Binder mutations against a DUF934 domain-containing protein

The target is a DUF934 domain-containing protein from Microvirgula.

Target sequence: MPKLIRLTDAGAVIGNDDWTLLRDPETEALPASGDVIVPLALWQTRREALEKHAGRVGVWLAADQEPAEMGADVANLPLIAIDFPQFADGRGYSSAKLLRERYNYRQELRAIGDVQRDQLYYLSQVGFNAFAIRSDRNPESEIAGLSDFSTSYRSRGWGGRRVQGSDA

Starting minibinder sequence: RRFPVEFRLYDDNGDELEFTIHDLFDGFYLVAFETPDGARFLAFFEADDVDDAIREIPEDFREFLRRIRRR

The predicted pose of the binder on its target:
């Protein structure tokens, strides 16, 4: 079972991911039932079929897709996921911030893709509350990244902390 | 100004490193960077406006790069 870290009122928890992530609808079939996360393009082109799906339907955004492309439908989605194709790709942080602060999205906002321990604190600060854990990672080790607290900085300096240690 | 903004710095070996600055709105910014040898950097930055951010962030990263040891 794929693993998920979720932020709850009682803290961060590790659980099974009961959602099916559909990355490539040309090579992967929509499951007959159950909760599914589909790419934005499929949700836009097959909306009527997805509304009849036996389960909840969430949508994921690629790093080059913006919340504005979802329009008014943001308000009704039970889950929005954002793909991080690599560590240094910061576009998904901006999208999450917009969803929470400008679109007032209050349901699950999930980080997927190349999500690593070093990112979890920063992802949580822009509004992600769920993190898909890569199958080659130990979720017990990854969840500790949420305890890497730092204070936001103000004014004329760079702020933050090194996300991953450098040589000595 | 349109984000993300790319800028370039040179390390002590003369190698060019590219960085991006992402807008987190309302005076907040993100820089994410990975060196060719796999060192990773992620930071929030706060500035009064876009011109301050574009001016100040590259100097902060130049100093950071001087501190990174490479083999």
């Amino acid at each position: 079972m794929p693993k998920l870290i979720r932020l709850t009122d009682a803290g961060a928890v590790i659980g099974n991911d009961d959602w099916t992530l559909l990355r490539d609808p040309e090579t992967e079939a929509l499951p007959a039932s159950g909760d599914v996360i589909v790419p934005l393009a499929l949700w836009q082109t097959r909306r009527e079929a997805l509304e009849k799906h036996a389960g909840r339907v969430g949508v994921w955004l690629a790093a080059d897709q913006e919340p504005a492309e979802m329009g008014a439908d943001v308000a009704n989605l039970p889950l929005i996921a954002i793909d991080f194709p690599q560590f240094a790709d910061g576009r998904g942080y901006s999208s999450a911030k917009l969803l929470r602060e400008r679109y007032n999205y209050r349901q699950e906002l999930r980080a997927i893709g190349d999500v690593q321990r070093d990112q979890l604190y920063y992802l949580s600060q822009v509004g992600f509350n769920a993190f898909a854990i890569r199958s080659d990672r130990n979720p017990e080790s990854e969840i500790a990244g949420l305890s890497d607290f730092s204070t936001s900085y103000r004014s004329r300096g760079w702020g933050g902390r090194r996300v991953q240690g450098s040589d000595a | 100004r349109r984000f993300p903004v790319e800028f370039r710095l040179y390390d002590d070996n003369g190698d060019e490193l590219e960085f991006t600055i992402h807008d987190l709105f309302d005076g907040f910014y993100l820089v994410a960077f990975e060196t060719p040898d796999g060192a990773r950097f992620l930071a929030f930055f706060e500035a009064d406006d876009v011109d301050d951010a574009i001016r100040e962030i590259p100097e902060d990263f130049r100093e950071f790069l001087r501190r990174i040891r490479r083999r």

All complex structures and binding outcomes here are computed predictions rather than measurements.

The first candidate puts glycine in place of the binder's Arg1 and proline in place of Leu42. According to the prediction, the pair makes the binder far worse at holding the target. Arg1 has no stable contact, but Leu42, in the fourth strand, rests against the target's Phe87, Gln119, Tyr122 and Val163 and hydrogen-bonds to Tyr122 through its backbone. The variant has no reliable pose. Proline lacks a backbone NH and fits strands poorly, making it the likelier cause, though the mutations are not separated here. The starting design remains the current lead.

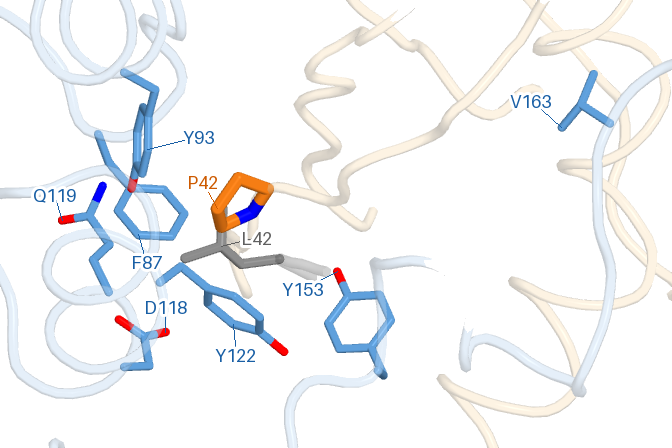
Proline in place of Leu42 near the target's Phe87, Gln119 and Tyr122, with the old side chain gray, the new one orange and target residues blue. Only one of the repeated predictions is pictured each time, with dashes for its possible hydrogen bonds; only those that persist from model to model count as bonds in the text.

With aspartate in place of Glu46, the binder is predicted to bind far worse than the current lead. Glu46, also in the fourth strand, brushes the target's Tyr153, Arg154, Ser155 and Gly157, while aspartate reaches only Ser155. The binder shifts, and its His22 trades the target's Arg91 for Ala88 and Asp89. The charge is unchanged, so length may matter, although such light contacts hardly explain so large a loss.

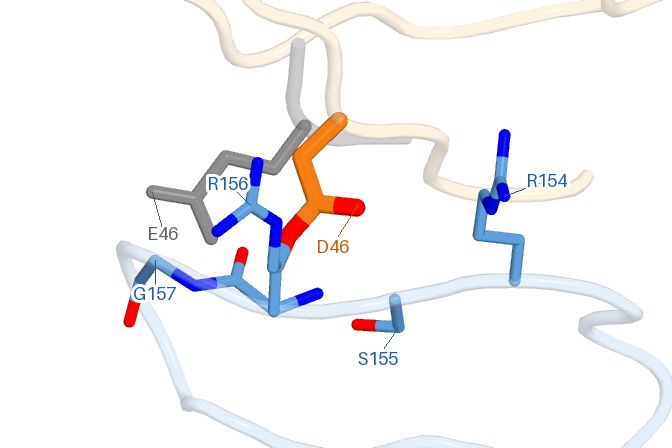
Aspartate in place of Glu46 near the target's Arg154, Ser155 and Gly157, with the old binder laid onto the new pose.

A candidate with isoleucine in place of Leu30 and asparagine in place of Asp60 is expected to come out far behind the current lead. Leu30, in the third strand, lies against the target's Tyr93, and Asp60, in the helix, only grazes its Trp158. No dependable complex is modelled. One mutation changes a hydrophobic shape and the other removes a charge, and this candidate cannot say which matters.

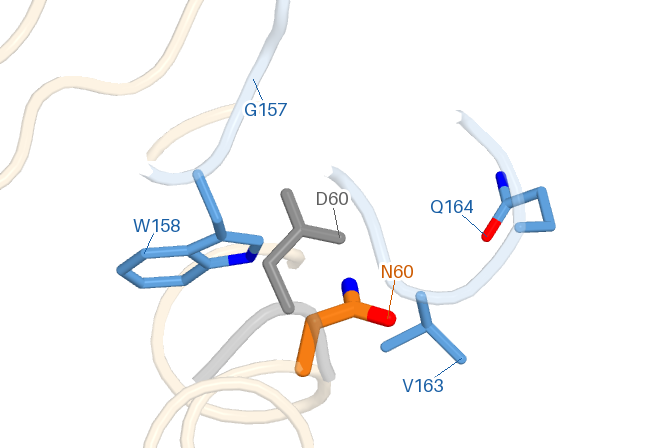
Asparagine in place of Asp60, with the target's Gly157, Trp158 and Val163.

Phenylalanine in place of Ala43 makes the binder far worse at holding the target, according to the prediction. This fourth-strand alanine sits in light contact with the target's Tyr122 and Gly160, and the variant finds no convincing pose. A ring probably needs more room than the site offers, either against the target or within the binder's fold.

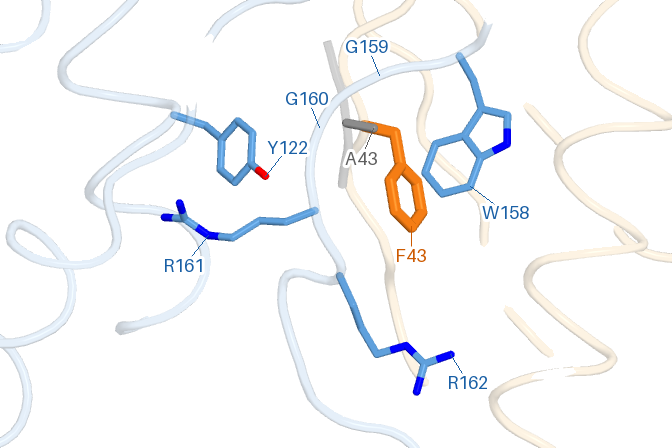
Phenylalanine in place of Ala43, laid onto the earlier pose, with the target's Tyr122, Trp158 and Gly160.

The variant with valine in place of Phe41 is predicted to bind about as well as the current lead. Phe41, in the fourth strand, only skims the target's Phe87 and Val163. Valine keeps the touch on Phe87, and the binder's Leu42 loses Val163. The ring seems to add little in this pose, and valine suits a strand, but the mutation is not kept.

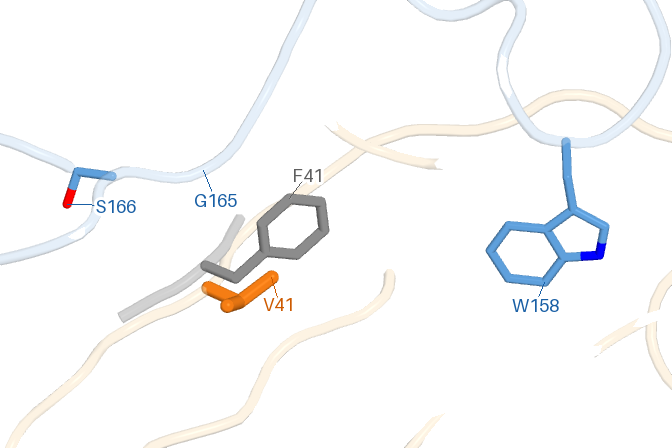
Valine in place of Phe41, with the target's Trp158, Gly165 and Ser166.

With arginine in place of Phe33 and aspartate in place of Glu56, the binder is expected to fall behind the current lead. In the third strand, arginine grazes the target's Phe87 and Ala88 just as phenylalanine does, while the shortened helix residue loses its faint contact with the target's Ser155. The pose moves, bringing the binder's Phe25 onto the target's Arg102 and taking Leu42 off Val163. A charge may be unwelcome at the hydrophobic position 33, but neither mutation can be singled out.

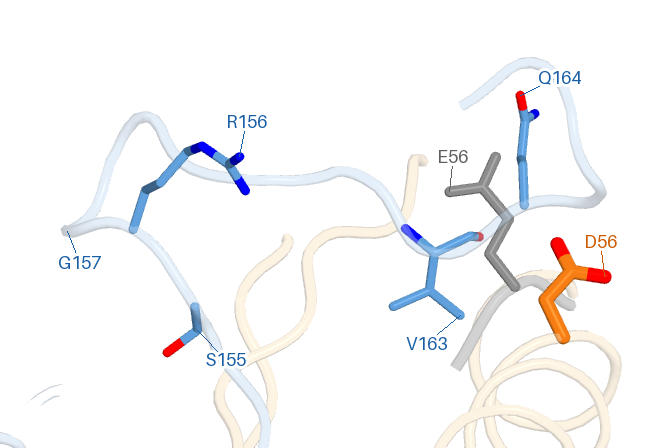
Aspartate in place of Glu56, with the target's Ser155, Arg156 and Gly157.

The prediction is that proline in place of His22 leaves the binder far worse at holding the target. His22, in the second strand, packs against the target's Gly90 and Arg91 and hydrogen-bonds to the Gly90 backbone. With proline there is no reliable pose. Its side chain cannot make that bond, and it may also distort the strand where the binder's Asp23 and Leu24 make backbone hydrogen bonds to the target's Ser94 and Lys97.

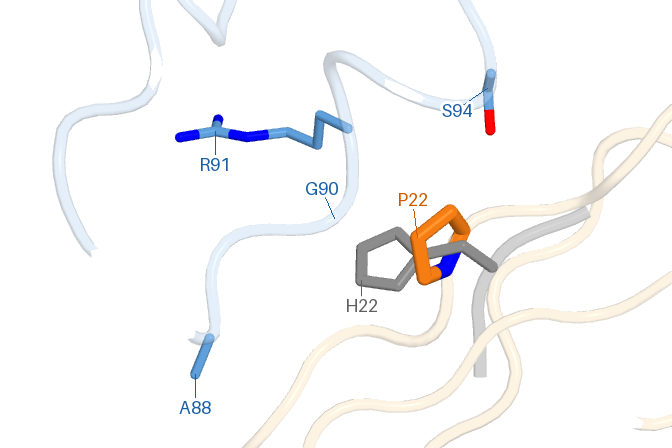
Proline in place of His22, laid onto the earlier pose, with the target's Gly90, Arg91 and Ser94.

Isoleucine in place of Leu30 with methionine in place of Phe33 gives a variant predicted to bind better than the current lead. Ile30 keeps the contact with the target's Tyr93, and Met33 lightly touches its Phe87 and Trp158. The pose shifts so that the binder's Phe19 and Val31 also pack against Trp158, and its Asp26 moves away from the like charge of the target's Glu101. More hydrophobic contact and less repulsion plausibly explain the gain, though the credit cannot be divided. Both mutations are carried forward in the new current lead.

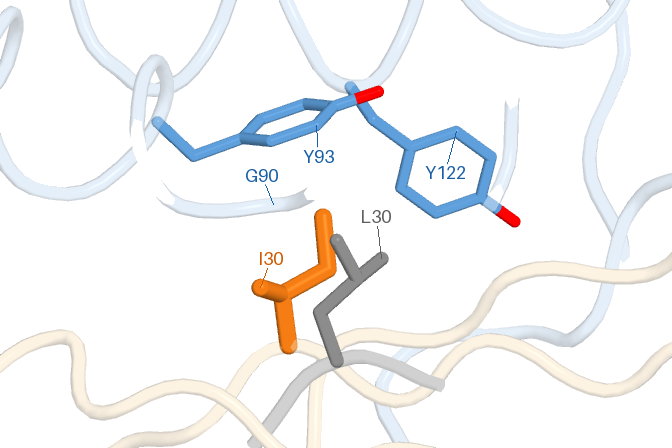
Isoleucine in place of Leu30, with the target's Gly90, Tyr93 and Tyr122.

Leucine in place of Phe41 together with leucine in place of Arg67 is expected to finish behind the current lead. In this lead, Phe41 lies against the target's Trp158, Gly159 and Gly160, and Arg67, in the helix, meets its Ser152 and hydrogen-bonds to the Thr151 backbone. Leu41 merely brushes the target's Phe87, and Leu67 has no lasting contact. As the binder moves, its Phe19 and Val31 leave Trp158 and its Asp26 returns toward Glu101. Either the lost ring or the lost hydrogen bond could be responsible.

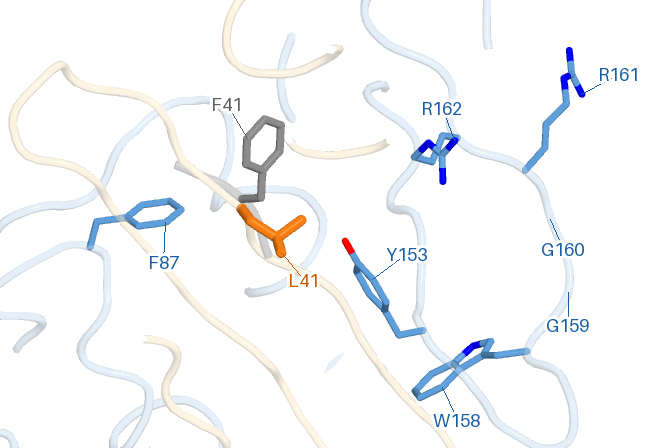
Leucine in place of Phe41, with the target's Phe87, Trp158, Gly159 and Gly160.

On its own, proline in place of Leu42 is predicted to make the binder far worse at holding the target. Leu42 here packs against the target's Phe87, Gln119 and Tyr122, and its backbone hydrogen-bonds to Tyr122 and Gly159. Again no credible pose emerges, so proline is sufficient for the loss in this lead. The position appears to need a hydrophobic side chain on an ordinary strand backbone.

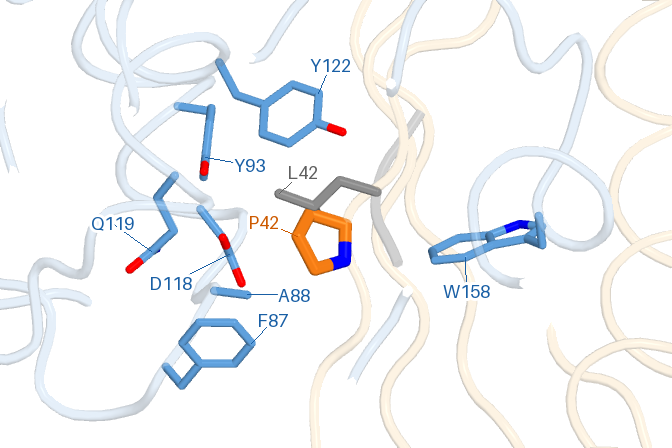
Proline in place of Leu42, with the target's Phe87, Gln119 and Tyr122.

According to the prediction, the variant with tyrosine in place of Met33 and methionine in place of Phe41 binds far worse than the current lead. Met33 lightly touches the target's Phe87 and Trp158, and Phe41 covers the stretch from Trp158 to Gly160. The variant cannot be placed with confidence. A rigid ring might crowd position 33, or methionine might be a poor substitute for the flat face of Phe41.

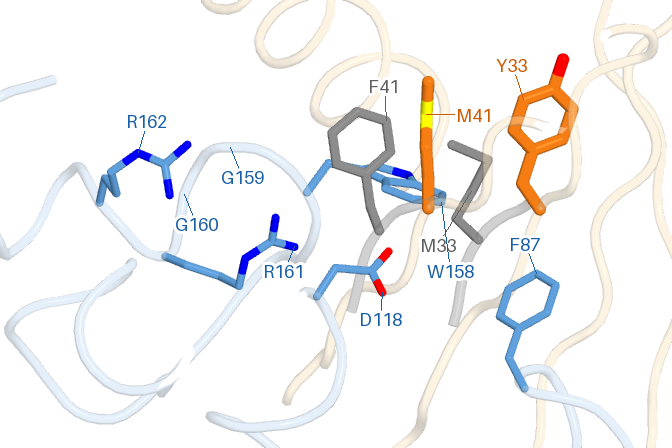
Tyrosine in place of Met33 and methionine in place of Phe41, with the target's Phe87, Trp158 and Gly160.

With phenylalanine in place of Ala43 and glutamate in place of Ile68, the candidate is expected to trail the current lead by a wide margin. Ala43 now sits against the target's Trp158, while Ile68, in the helix, packs on its Arg162 and makes a backbone hydrogen bond to it. No trustworthy pose results. Glutamate could in principle pair with that arginine, but its effect is obscured by a phenylalanine that was already very costly alone in the starting design.

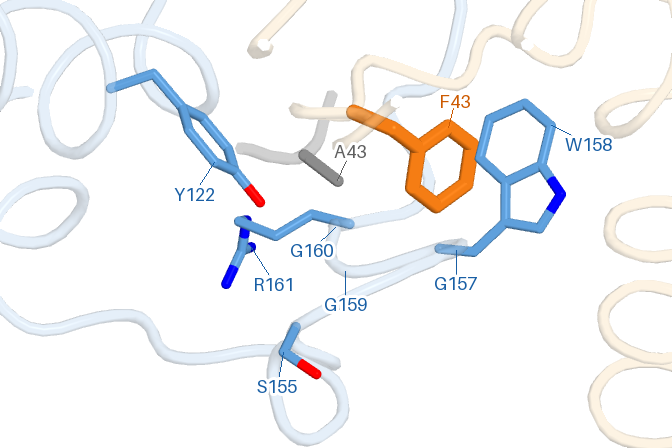
Phenylalanine in place of Ala43, with the target's Tyr122, Trp158 and Gly159.

Phenylalanine in place of Arg40 and tryptophan in place of Ile68 make the binder far worse at holding the target in the prediction. Arg40, in the fourth strand, lies on the target's Phe87, forms a salt bridge with Asp118 and shares a backbone hydrogen bond with Arg161, despite their like charges. The variant has no settled pose. Phenylalanine cannot keep the salt bridge, and tryptophan adds bulk where Ile68 meets the target's Arg162, so either may contribute.

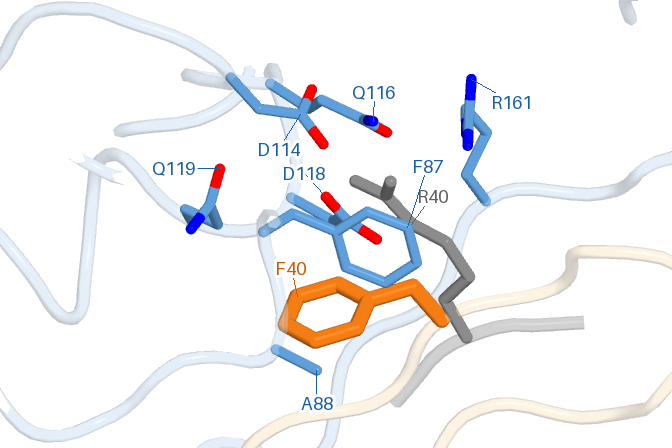
Phenylalanine in place of Arg40, with the target's Phe87, Asp118 and Arg161.

The variant with glutamine in place of Arg40 and valine in place of Ala43 is predicted to bind far worse than the current lead. It too lacks a reliable pose. Glutamine stays polar but offers no charge to the target's Asp118, and valine adds branching where alanine fits against the target's Trp158. The pairing leaves valine's own effect unknown.

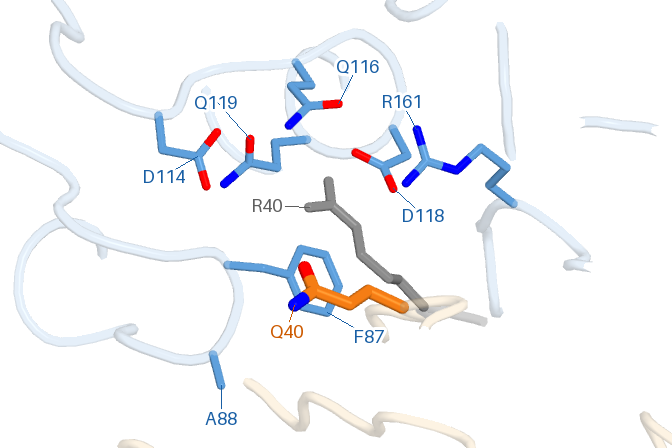
Glutamine in place of Arg40, laid onto the earlier pose, with the target's Phe87, Gln116 and Asp118.

Asparagine in place of Arg40, with nothing else changed, is expected to land far behind the current lead. No convincing complex forms in the model. Asparagine is short and neutral, unable to reproduce arginine's reach across the target's Phe87 to the charge of Asp118. All the replacements so far remove that salt bridge, which suggests it outweighs any repulsion from the target's Arg161.

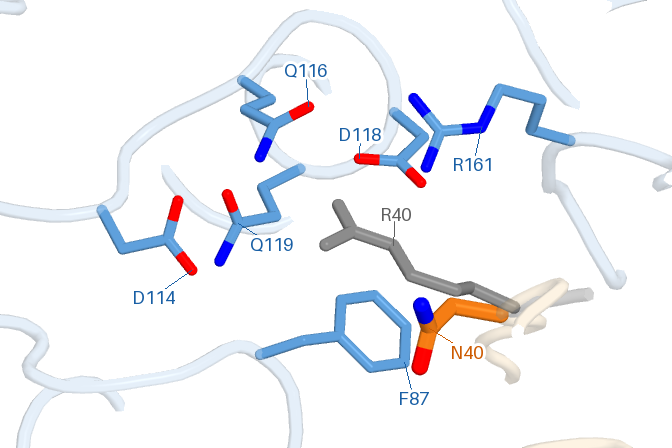
Asparagine in place of Arg40, laid onto the earlier pose, with the target's Phe87, Asp118 and Arg161.

According to the prediction, leucine in place of Phe41 with phenylalanine in place of Ala43 makes the binder far worse at holding the target. Both positions leave the target's Trp158 and settle on Tyr153. The displaced binder gains some packing elsewhere, but its Asp23 and Leu24 lose their backbone hydrogen bonds to the target's Ser94 and Lys97. This fits the idea that a ring at position 43 is too large for the lead's pose, though leucine may share the blame.

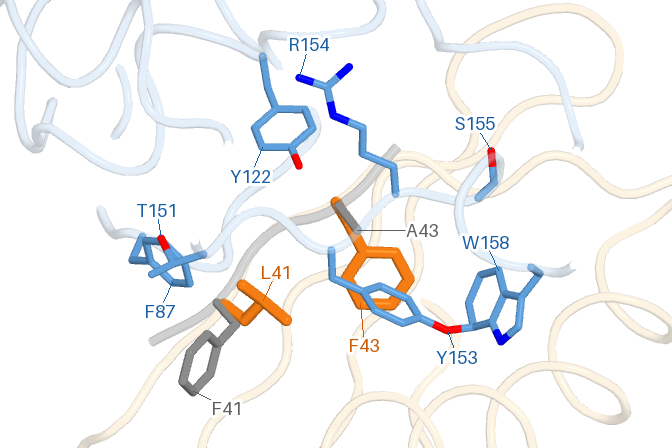
Leucine in place of Phe41 and phenylalanine in place of Ala43, with the target's Tyr122, Tyr153 and Trp158.

The variant with only asparagine in place of Asp60 is predicted to bind far worse than the current lead. In this lead, Asp60 hydrogen-bonds to the target's Ser152, Ser155 and Trp158 and to the backbone of Arg154, against which it also packs. Asparagine yields no dependable pose. As the two residues are nearly the same size, the charge and hydrogen-bond accepting ability of the carboxylate probably matter. This could also explain the earlier loss with Ile30, although Asp60 had little contact then.

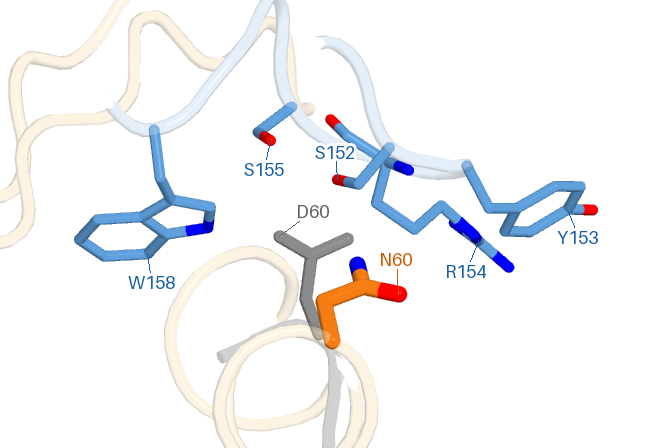
Asparagine in place of Asp60, laid onto the earlier pose, with the target's Ser152, Arg154, Ser155 and Trp158.

With leucine in place of Ala32, the binder is expected to come out ahead of the current lead. In the third strand, alanine rests on the target's Ala88, whereas leucine reaches Phe87. The binder's Phe25 gains the target's Lys97, and its Phe45 gains Trp158. Better hydrophobic filling appears to outweigh the costs, which include a lost salt bridge from the binder's Glu46 to the target's Arg156 and the return of Asp26 toward Glu101. Leu32 is kept, and this becomes the current lead.

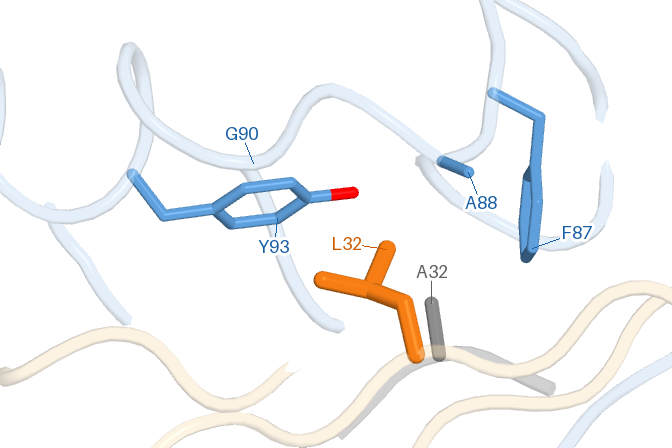
Leucine in place of Ala32, with the target's Phe87, Ala88 and Tyr93.

Leucine in place of Phe28 and valine in place of Ile57 are predicted to make the binder better at holding the target. Phe28, in the third strand, has no stable contact, and leucine only brushes the target's Lys97. In the helix, valine gives up isoleucine's packing on the target's Trp158. The pose shifts, bringing the binder's Leu24 onto the target's Ser94 and Arg40 onto Gln116, while its Val31 and Phe41 leave Trp158. The mutated residues' own contacts do not explain the gain, which may come from this reseating. Both mutations are kept.

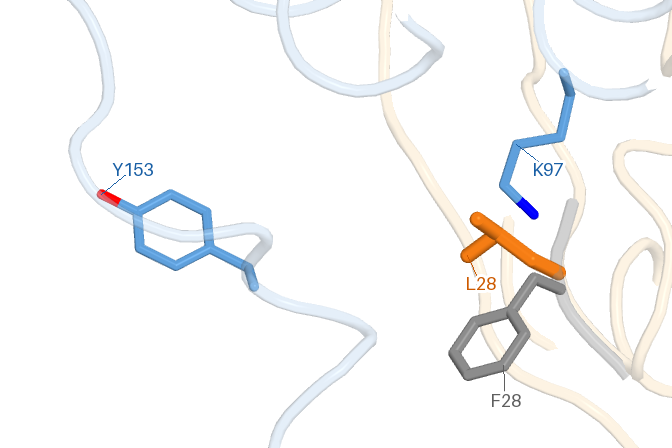
Leucine in place of Phe28, with the target's Lys97 and Tyr153.

That candidate is the best overall, carrying Leu28, Ile30, Leu32, Met33 and Val57. It has a confidently modelled interface and is predicted to bind far better than the starting design.

Final sequence: RRFPVEFRLYDDNGDELEFTIHDLFDGLYIVLMETPDGARFLAFFEADDVDDAIREVPEDFREFLRRIRRR

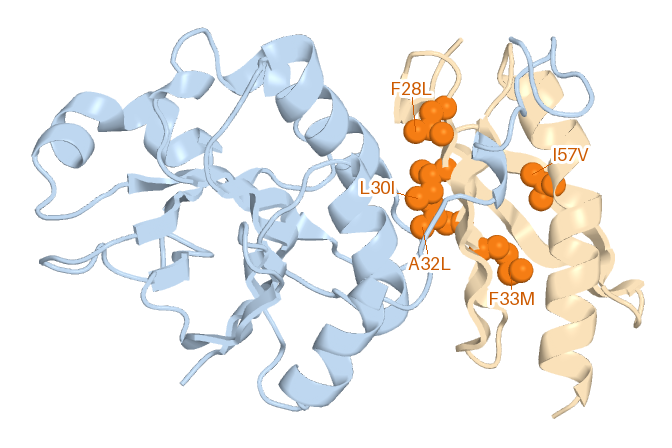
The whole final complex, with the target pale blue, the binder pale orange and side chains that differ from the start as orange spheres.

The predictions favor a binder whose strands lay hydrophobic side chains across the target's exposed aromatic residues. The binder's Leu24, Ile30 and Leu32 meet the target's Tyr93, with Leu32 also covering Phe87 and Ala88. Its Leu42 packs on Phe87 and Tyr122, Phe44 on Tyr122, Gln125 and Val126, and Phe25 on Ser94, Lys97 and Leu98. Among the gains, only leucine over alanine at position 32 is shown by a single mutation.

They also favor particular polar partners: the binder's His22 for the target's Gly90 backbone, a long, positive Arg40 for Asp118, and a negative Asp60, which ends in a salt bridge with Arg154. Glutamate fares far better than aspartate at binder position 46, beside the target's Ser155, and the backbone hydrogen bonds from binder positions 23, 24 and 42 persist in the best design.

The changes to avoid, by these predictions, are proline at binder positions 22 and 42, a bulky ring at 43, and loss of charge at 40 or 60. Contacts with the target's Trp158 come and go with the pose and are a weak basis for design. The binder's Asp26 remains close to the target's Glu101, a possible repulsion that no mutation at that position has tested.